# Reading a minibinder interface on bacterial oxaloacetate decarboxylase

The surface covered by the binder consisted of short strands and adjoining loops on a bacterial oxaloacetate decarboxylase. It offered a mixture of exposed nonpolar side chains, threonine hydroxyls, backbone groups and charges of both signs.

The target sequence was: MVKVSDGGDISQLTAATPSSAPVQVAAPAGTGTPVTAPLAGTIWKVIVSEGQTVAAGDVLLILETMKMETEIRAAQAGTVRGIAVKSGDAVAVGDTLLTLA

The helical, 88-residue minibinder started as: SSNAELQYLMRRAKKAFQQLIEFLIANGKPTPEFERQVRRLQRALDEVERFLERQPDSIDESDRKKAEELVKNLRAQLEQLRAAASNS

Here is the predicted structure of the unmutated complex.
Amino acid sequence: MVKVSDGGDISQLTAATPSSAPVQVAAPAGTGTPVTAPLAGTIWKVIVSEGQTVAAGDVLLILETMKMETEIRAAQAGTVRGIAVKSGDAVAVGDTLLTLA
Amino acid sequence: SSNAELQYLMRRAKKAFQQLIEFLIANGKPTPEFERQVRRLQRALDEVERFLERQPDSIDESDRKKAEELVKNLRAQLEQLRAAASNS
Repeated sequence: MVKVSDGGDISQLTAATPSSAPVQVAAPAGTGTPVTAPLAGTIWKVIVSEGQTVAAGDVLLILETMKMETEIRAAQAGTVRGIAVKSGDAVAVGDTLLTLA
Repeated sequence: SSNAELQYLMRRAKKAFQQLIEFLIANGKPTPEFERQVRRLQRALDEVERFLERQPDSIDESDRKKAEELVKNLRAQLEQLRAAASNS
């Protein structure tokens, strides 16, 4: 029914809007491996993009904690989905940063 | 030089910490190997502290404070990691 909308990027991620909207992939429920914050801190930089394929050991993002940059790396190969953070965001231990599927 | 050696020891400590984080992310739970990685980090931090104690006059006060802050921060972060691993 409702097919033309923006701002609602939760479970109905069909991006039919023709403006500069990027291609969005719906975050799968229970099919990916969530990458969670091991420490509280601030997101310094997100290295990867939604839909990007990574190998084990690739840097996904950089977390700043207590004036230190900590690299968050992929534990296994996969496709980046559901990036939940951006540069400057504060995160707590256990917060999901993105999903590898 | 003393500054180069200090920077090397600090880099070793940071690397040991990053490896500990990668191990925890990959395994999701503490294991006996996690405890071995904790000990490696603690030893690296001890080496920084011992180096600072042996070199009271050869290291700039600014570099000394940075190294001391690094050690304190990594020890605090280690405690946070161990607490999070215990609660999973």

Nothing was measured in a laboratory; all structures and effects on binding were computed. A script chose the changes, and each trial was built on and compared with the best design so far, called the current lead. Every change was made in the binder.

## Trial 1: p.Leu81Ile

If p.Leu81Ile was made, binding to the target was predicted to be comparable. This change in helix 3 moved a side-chain branch nearer the backbone while keeping size and hydrophobicity. Neither version had a reliable placement on the target, so no contacts could be compared. The starting design remained the current lead.

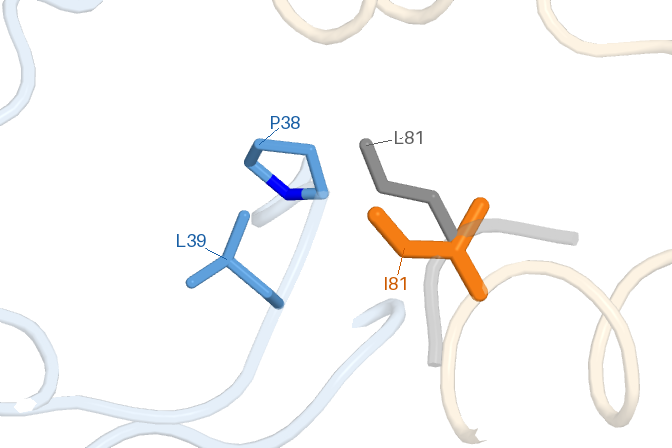
The p.Leu81Ile change near target Pro38 and Leu39, with the old side chain gray, the new one orange and target residues blue. These views use one predicted model apiece and draw its polar contacts as dashes; only those that persist from model to model count as bonds in the text.

## Trial 2: p.Ala26Tyr

With p.Ala26Tyr adopted, the target was expected to be held more weakly. A methyl group in helix 1 became a bulky aromatic ring. The binder's position was uncertain both before and after, so contacts could not explain the decline. Ala26 was retained.

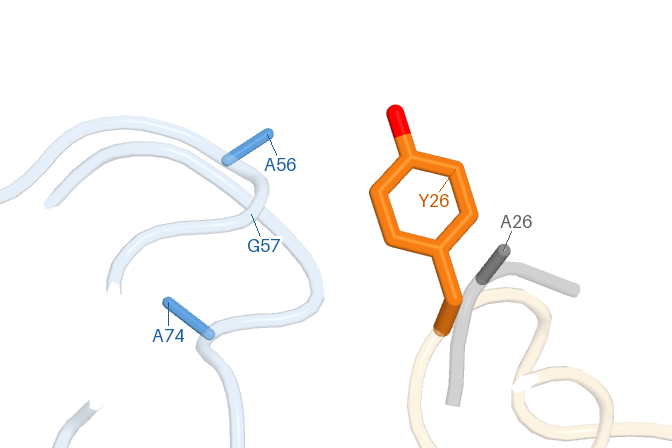
The p.Ala26Tyr change near target Ala56, Gly57 and Ala74, with the old binder laid onto the new pose.

## Trial 3: p.Phe17Tyr and p.Glu22Asp

Predicted binding under p.Phe17Tyr and p.Glu22Asp was improved. The binder, previously without a dependable placement, now had defined contacts along helix 1. Its Tyr17 lay against target Thr70 and hydrogen-bonded to it, while its Asp22 formed a salt bridge with target Arg73.

Tyrosine adds a hydroxyl to the phenylalanine ring, and aspartate holds its charge closer to the helix than glutamate does. Either could have helped fix the orientation. Both entered the current lead.

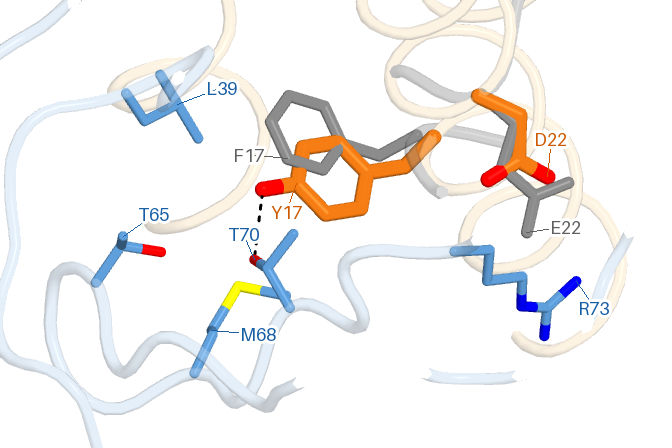
The p.Phe17Tyr and p.Glu22Asp changes with target Leu39, Thr65, Met68, Thr70 and Arg73.

## Trial 4: p.Ile25Met

As far as modelled binding went, p.Ile25Met was neutral. In helix 1, Ile25 had rested on target Ile72, whereas the longer, more flexible methionine met target Pro38. One nonpolar contact seemed simply to have replaced another, and the current lead kept Ile25.

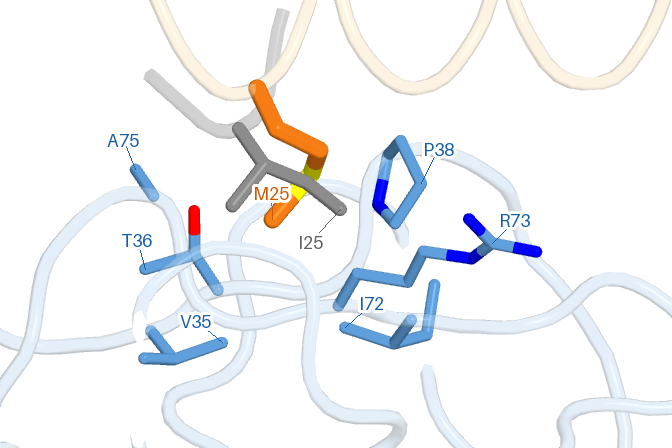
The p.Ile25Met change among target residues including Pro38 and Ile72.

## Trial 5: p.Tyr17Leu and p.Leu74Met

If p.Tyr17Leu and p.Leu74Met were made, predicted binding stayed about the same. Binder Leu17 gave up the tyrosine's packing and hydrogen bond with target Thr70 and only grazed target Met68. In helix 3, Met74 covered Met68 as leucine had.

Elsewhere, binder Ile25 gained target Pro38, and binder Gln77 lost a hydrogen bond to target Thr65. The tyrosine's hydrogen bond thus appeared dispensable in this combination. Neither change was kept.

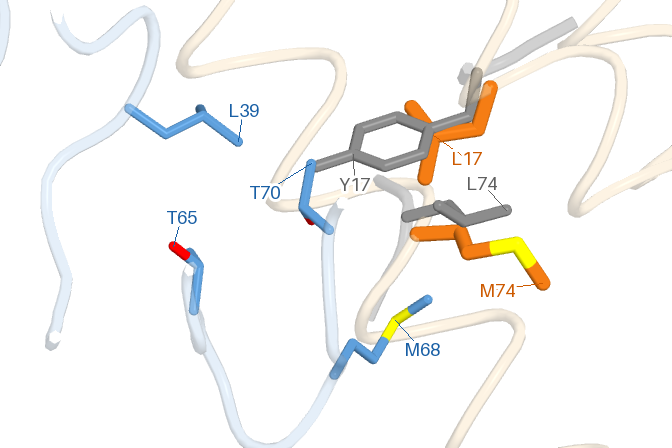
The p.Tyr17Leu and p.Leu74Met changes with target Leu39, Thr65, Met68 and Thr70.

## Trial 6: p.Leu70Phe and p.Ala84Leu

With p.Leu70Phe and p.Ala84Leu adopted, the target was predicted to be held more tightly. Both sites lay in helix 3. Binder Leu70 had scarcely reached target Met68, but Phe70 packed against it. Binder Ala84 had made no lasting contact, but Leu84 reached target Val93.

Aromatic rings pair well with methionine, and both larger side chains plausibly buried more nonpolar surface. Their separate contributions were unknown, and both were carried forward.

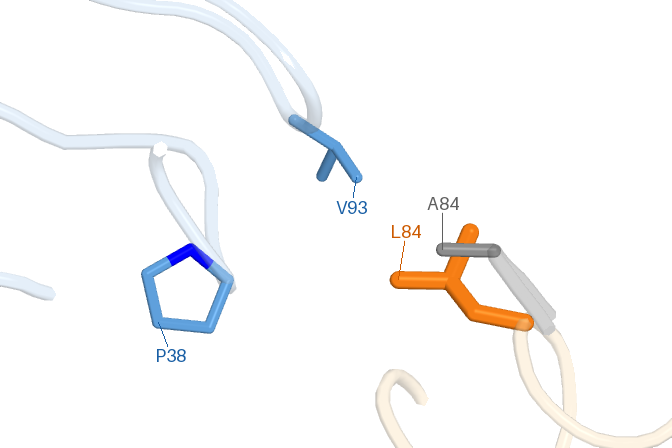
The p.Ala84Leu change with target Pro38 and Val93.

## Trial 7: p.Ile21Val and p.Ala26Val

Computed binding under p.Ile21Val and p.Ala26Val was impaired. In helix 1, Ile21 had touched target Leu39 and Thr70, while the shorter Val21 kept only Thr70. Binder Val26 pressed against target Ala75, which alanine had just brushed, and binder Gln77 lost contact with Leu39.

Reduced coverage of Leu39 or extra bulk at position 26 might have been responsible. The pair was discarded.

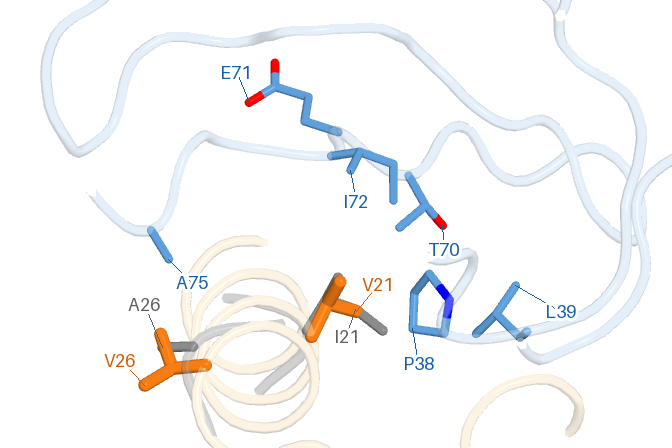
The p.Ile21Val and p.Ala26Val changes among target residues including Leu39, Thr70 and Ala75.

## Trial 8: p.Leu74Lys

For predicted binding, p.Leu74Lys was severely detrimental. Binder Leu74 had sat against target Met68, and with lysine there the binder no longer had a reliable placement. Burying a charge against methionine would cost its hydration without supplying a partner, a likely reason for the loss. Leu74 stayed.

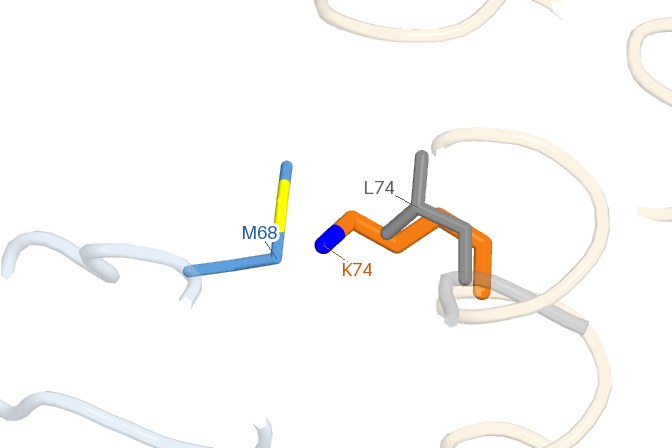
The p.Leu74Lys change beside target Met68.

## Trial 9: p.Lys14Glu and p.Leu74Phe

If p.Lys14Glu and p.Leu74Phe were made, binding was expected to be poorer. In helix 1, Lys14 had lightly touched target Glu69, whereas Glu14 made no persistent contact. Binder Phe74 still covered target Met68, but binder Phe70 lost its contact there, suggesting that the rings competed for space.

Binder Tyr17 gained Met68 and binder Leu24 gained target Pro38, evidently without compensating. Neither change was retained.

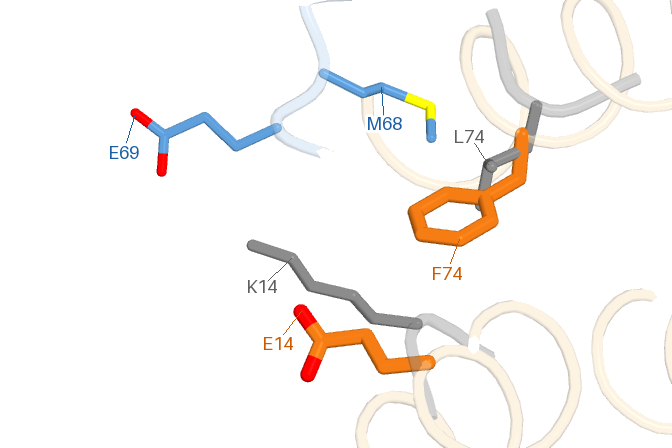
The p.Lys14Glu and p.Leu74Phe changes with target Met68 and Glu69.

## Trial 10: p.Lys14Glu

With p.Lys14Glu adopted alone, the modelled hold on the target was weaker. The faint contact with target Glu69 again disappeared, probably because a negative side chain suited that acidic neighbor less well than a positive one. This change could therefore have accounted for the previous decline, leaving the effect of Phe74 unresolved. The current lead kept Lys14.

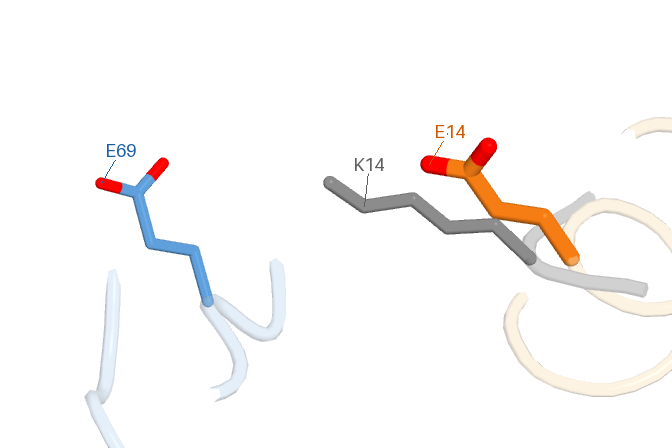
The p.Lys14Glu change near target Glu69.

## Trial 11: p.Gln77Asn and p.Leu81Phe

Predicted binding under p.Gln77Asn and p.Leu81Phe was preserved. In helix 3, Asn77 kept glutamine's contacts with target Leu39 and Met66, and added packing and hydrogen bonds at target Thr65, including its backbone. Binder Phe81 rested on Leu39 as leucine had. Binder Leu24 also gained target Pro38, and binder Gln80 gained Leu39.

These additions brought no clear advantage, perhaps because interface hydrogen bonds largely replace bonds to water. The current lead was unchanged.

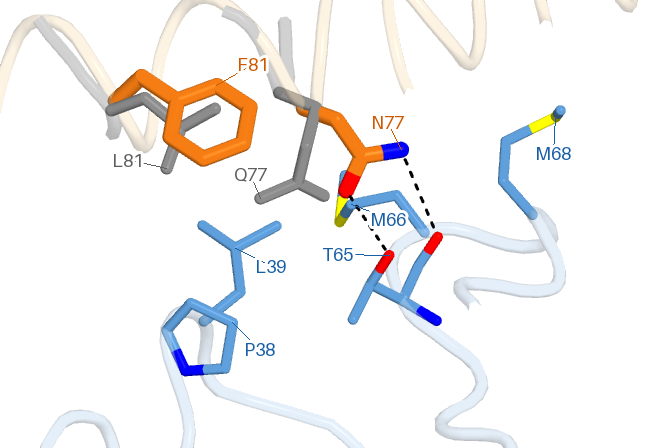
The p.Gln77Asn and p.Leu81Phe changes with target Pro38, Leu39, Thr65, Met66 and Met68.

## Trial 12: p.Gln77Leu

As far as computed binding went, p.Gln77Leu was beneficial. Binder Gln77 had contacted target Leu39 and Met66. Leucine kept both and extended the packing to target Thr65 and Met68.

In this largely nonpolar setting, a hydrocarbon side chain probably fitted better than the amide of either glutamine or asparagine, since it could be buried without stripping water from polar atoms. Leu77 joined the current lead.

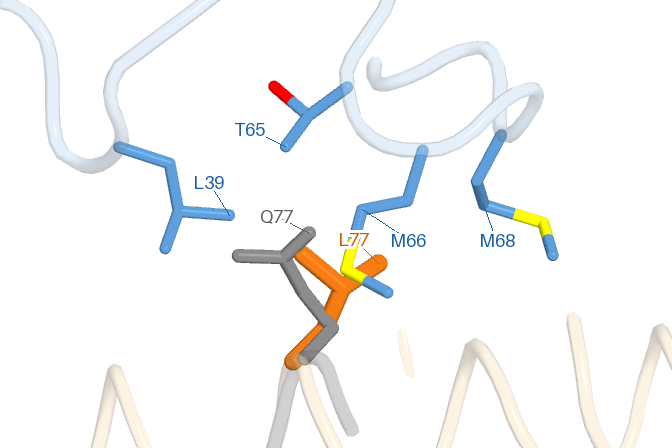
The p.Gln77Leu change with target Leu39, Thr65, Met66 and Met68.

## Trial 13: p.Asn73Tyr and p.Leu81Phe

If p.Asn73Tyr and p.Leu81Phe were made, binding was predicted to be much poorer. In helix 3, Asn73 had packed against target Met66 and hydrogen-bonded to its backbone. Tyr73 spread across target Thr65, Met66 and Met68 but lost that bond. Binder Phe81 only skimmed target Pro38 and Leu39, where leucine had packed against Leu39.

Binder Tyr17 gained Leu39, but binder Ala76 left Met66, and binder Lys14 lost the contacts it by then had with Met68 and the backbone of target Glu69. Phe81 had been tolerated in trial 11, so suspicion fell on the bulky tyrosine, although the background differed. Both changes were dropped.

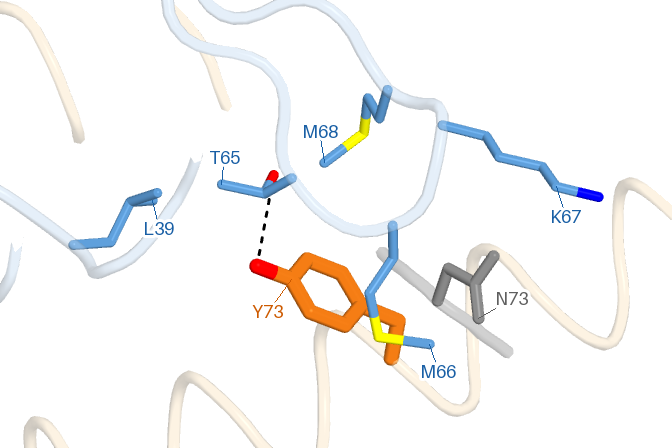
The p.Asn73Tyr change with target Leu39, Thr65, Met66, Lys67 and Met68.

## Trial 14: p.Ile25Met and p.Ala76Thr

With p.Ile25Met and p.Ala76Thr adopted, the target was expected to be held more tightly. Binder position 25 again exchanged target Ile72 for Pro38, and Thr76 in helix 3 lay against target Met66 as alanine had. Binder Gln18 lost its packing with target Arg73, and binder Ile21 lost Pro38.

The contacts did not readily explain the gain. Met25 had been neutral earlier, so either the larger threonine or the altered background might have mattered. Both changes were kept.

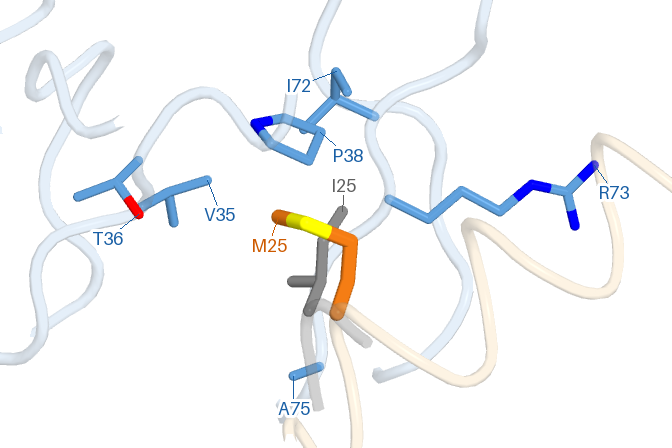
The p.Ile25Met change, shown with target Val35, Thr36, Pro38, Ile72, Arg73 and Ala75.

## Trial 15: p.Gln18Arg and p.Leu84Met

Modelled binding under p.Gln18Arg and p.Leu84Met was greatly impaired. In helix 1, Gln18 had lain against target Glu71 and hydrogen-bonded to its backbone. Arg18 instead brought a positive charge close to target Arg73. Binder Met84 kept target Val93 but lost leucine's contact with Pro38.

The salt bridge from binder Asp22 to Arg73 also vanished, as did binder Lys14's contacts with target Met68 and Glu69. Charge repulsion was a plausible cause, though Met84 could have contributed. The pair was rejected.

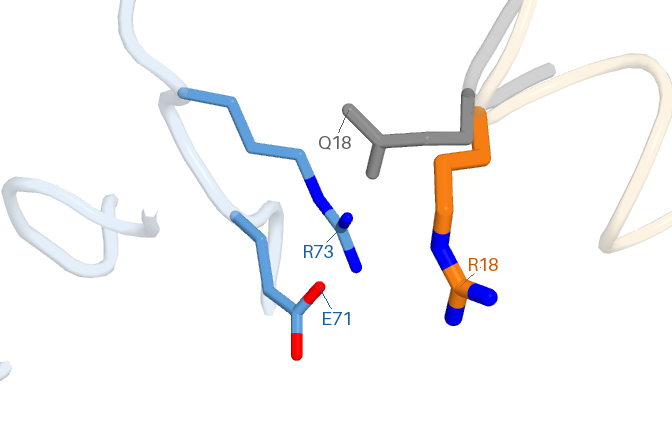
The p.Gln18Arg change near target Glu71 and Arg73, with the old binder laid onto the new pose.

## Trial 16: p.Tyr17Lys

For predicted binding, p.Tyr17Lys was detrimental. Binder Lys17 traded the tyrosine's packing and hydrogen bond at target Thr70 for a hydrogen bond to the backbone of target Glu69. Binder Lys14 lost its own bond to that backbone, and both it and binder Phe70 lost target Met68.

Since leucine had been tolerated in trial 5, the new charge seemed a likelier problem than the missing hydroxyl. Tyr17 remained.

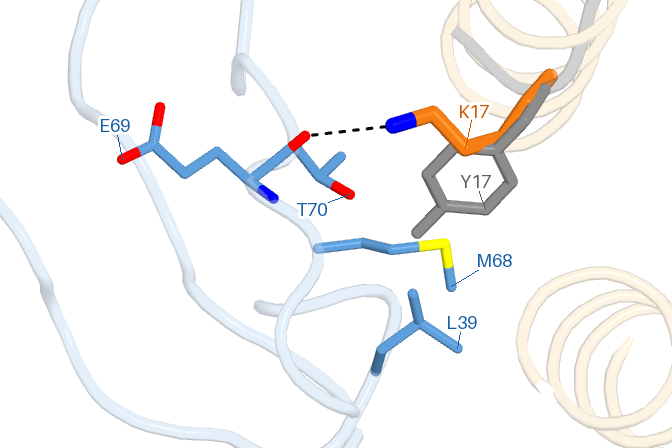
The p.Tyr17Lys change with target Leu39, Met68, Glu69 and Thr70.

## Trial 17: p.Ile21Val

If p.Ile21Val was made alone, binding was predicted to be better. Isoleucine and valine both rested on target Thr70, so the contacts offered no explanation. Unlike in trial 7, binder Ile21 had no contact with target Leu39 to lose, and binder Ala26 was left in place. Either difference might have accounted for the opposite outcome. Val21 entered the current lead.

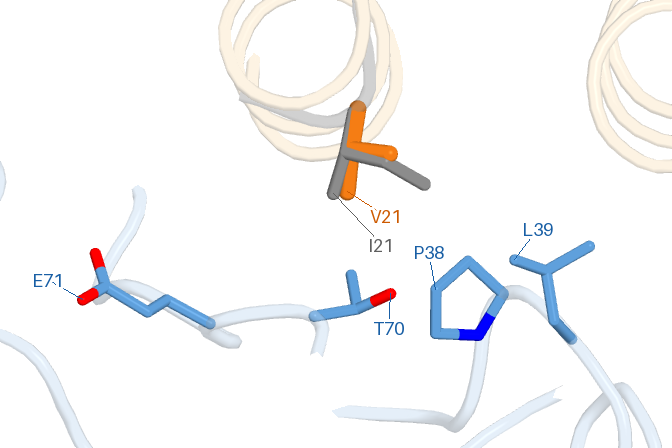
The p.Ile21Val change with target Pro38, Leu39, Thr70 and Glu71.

## Trial 18: p.Gln7Glu

With p.Gln7Glu adopted, the target was expected to be held about equally tightly. Neither side chain at this early position in helix 1 made sustained contact with the target, so the added charge probably faced solvent. Gln7 was retained.

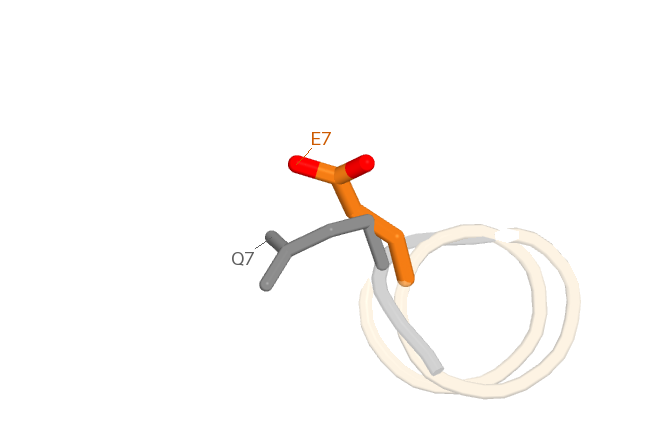
The p.Gln7Glu change, with no target residue close enough to be drawn.

## What the predictions favored

The best design came from trial 17 and carried p.Phe17Tyr, p.Ile21Val, p.Glu22Asp, p.Ile25Met, p.Leu70Phe, p.Ala76Thr, p.Gln77Leu and p.Ala84Leu. It was predicted to bind far better than the starting design, through a confidently modelled interface.

Its sequence was: SSNAELQYLMRRAKKAYQQLVDFLMANGKPTPEFERQVRRLQRALDEVERFLERQPDSIDESDRKKAEEFVKNLRTLLEQLRALASNS

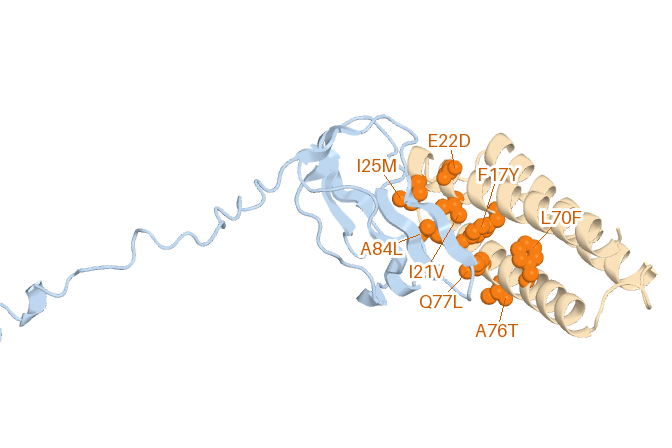
The final complex, with the target pale blue, the binder pale orange and side chains that differ from the start as orange spheres.

The predictions favored nonpolar cover for target Pro38, Leu39, Met66 and Met68, supplied mainly by helix 3. Binder Leu77 reached Leu39, Thr65 and both methionines. Binder Phe70 and Leu74 covered Met68, Thr76 met Met66, Gln80 and Leu81 met Leu39, and Met25 and Leu84 met Pro38. Alongside this patch, the binder's compact Asn73 hydrogen-bonded to the Met66 backbone, and its Glu69 paired with target Lys67.

Along target residues 69 to 73, the predictions favored mixed chemistry from helix 1. Binder Lys14 and Gln18 hydrogen-bonded to the backbone of Glu69 and Glu71, respectively. Binder Tyr17 and the small Val21 covered Thr70, and the acidic Asp22 paired with Arg73.

The changes to avoid, on these predictions, were lysine at binder position 74 or 17 and glutamate at 14. Arginine at 18 and tyrosine at 73 were also suspect, though each was tested only in a pair, and neither design with added bulk at 26 fared well.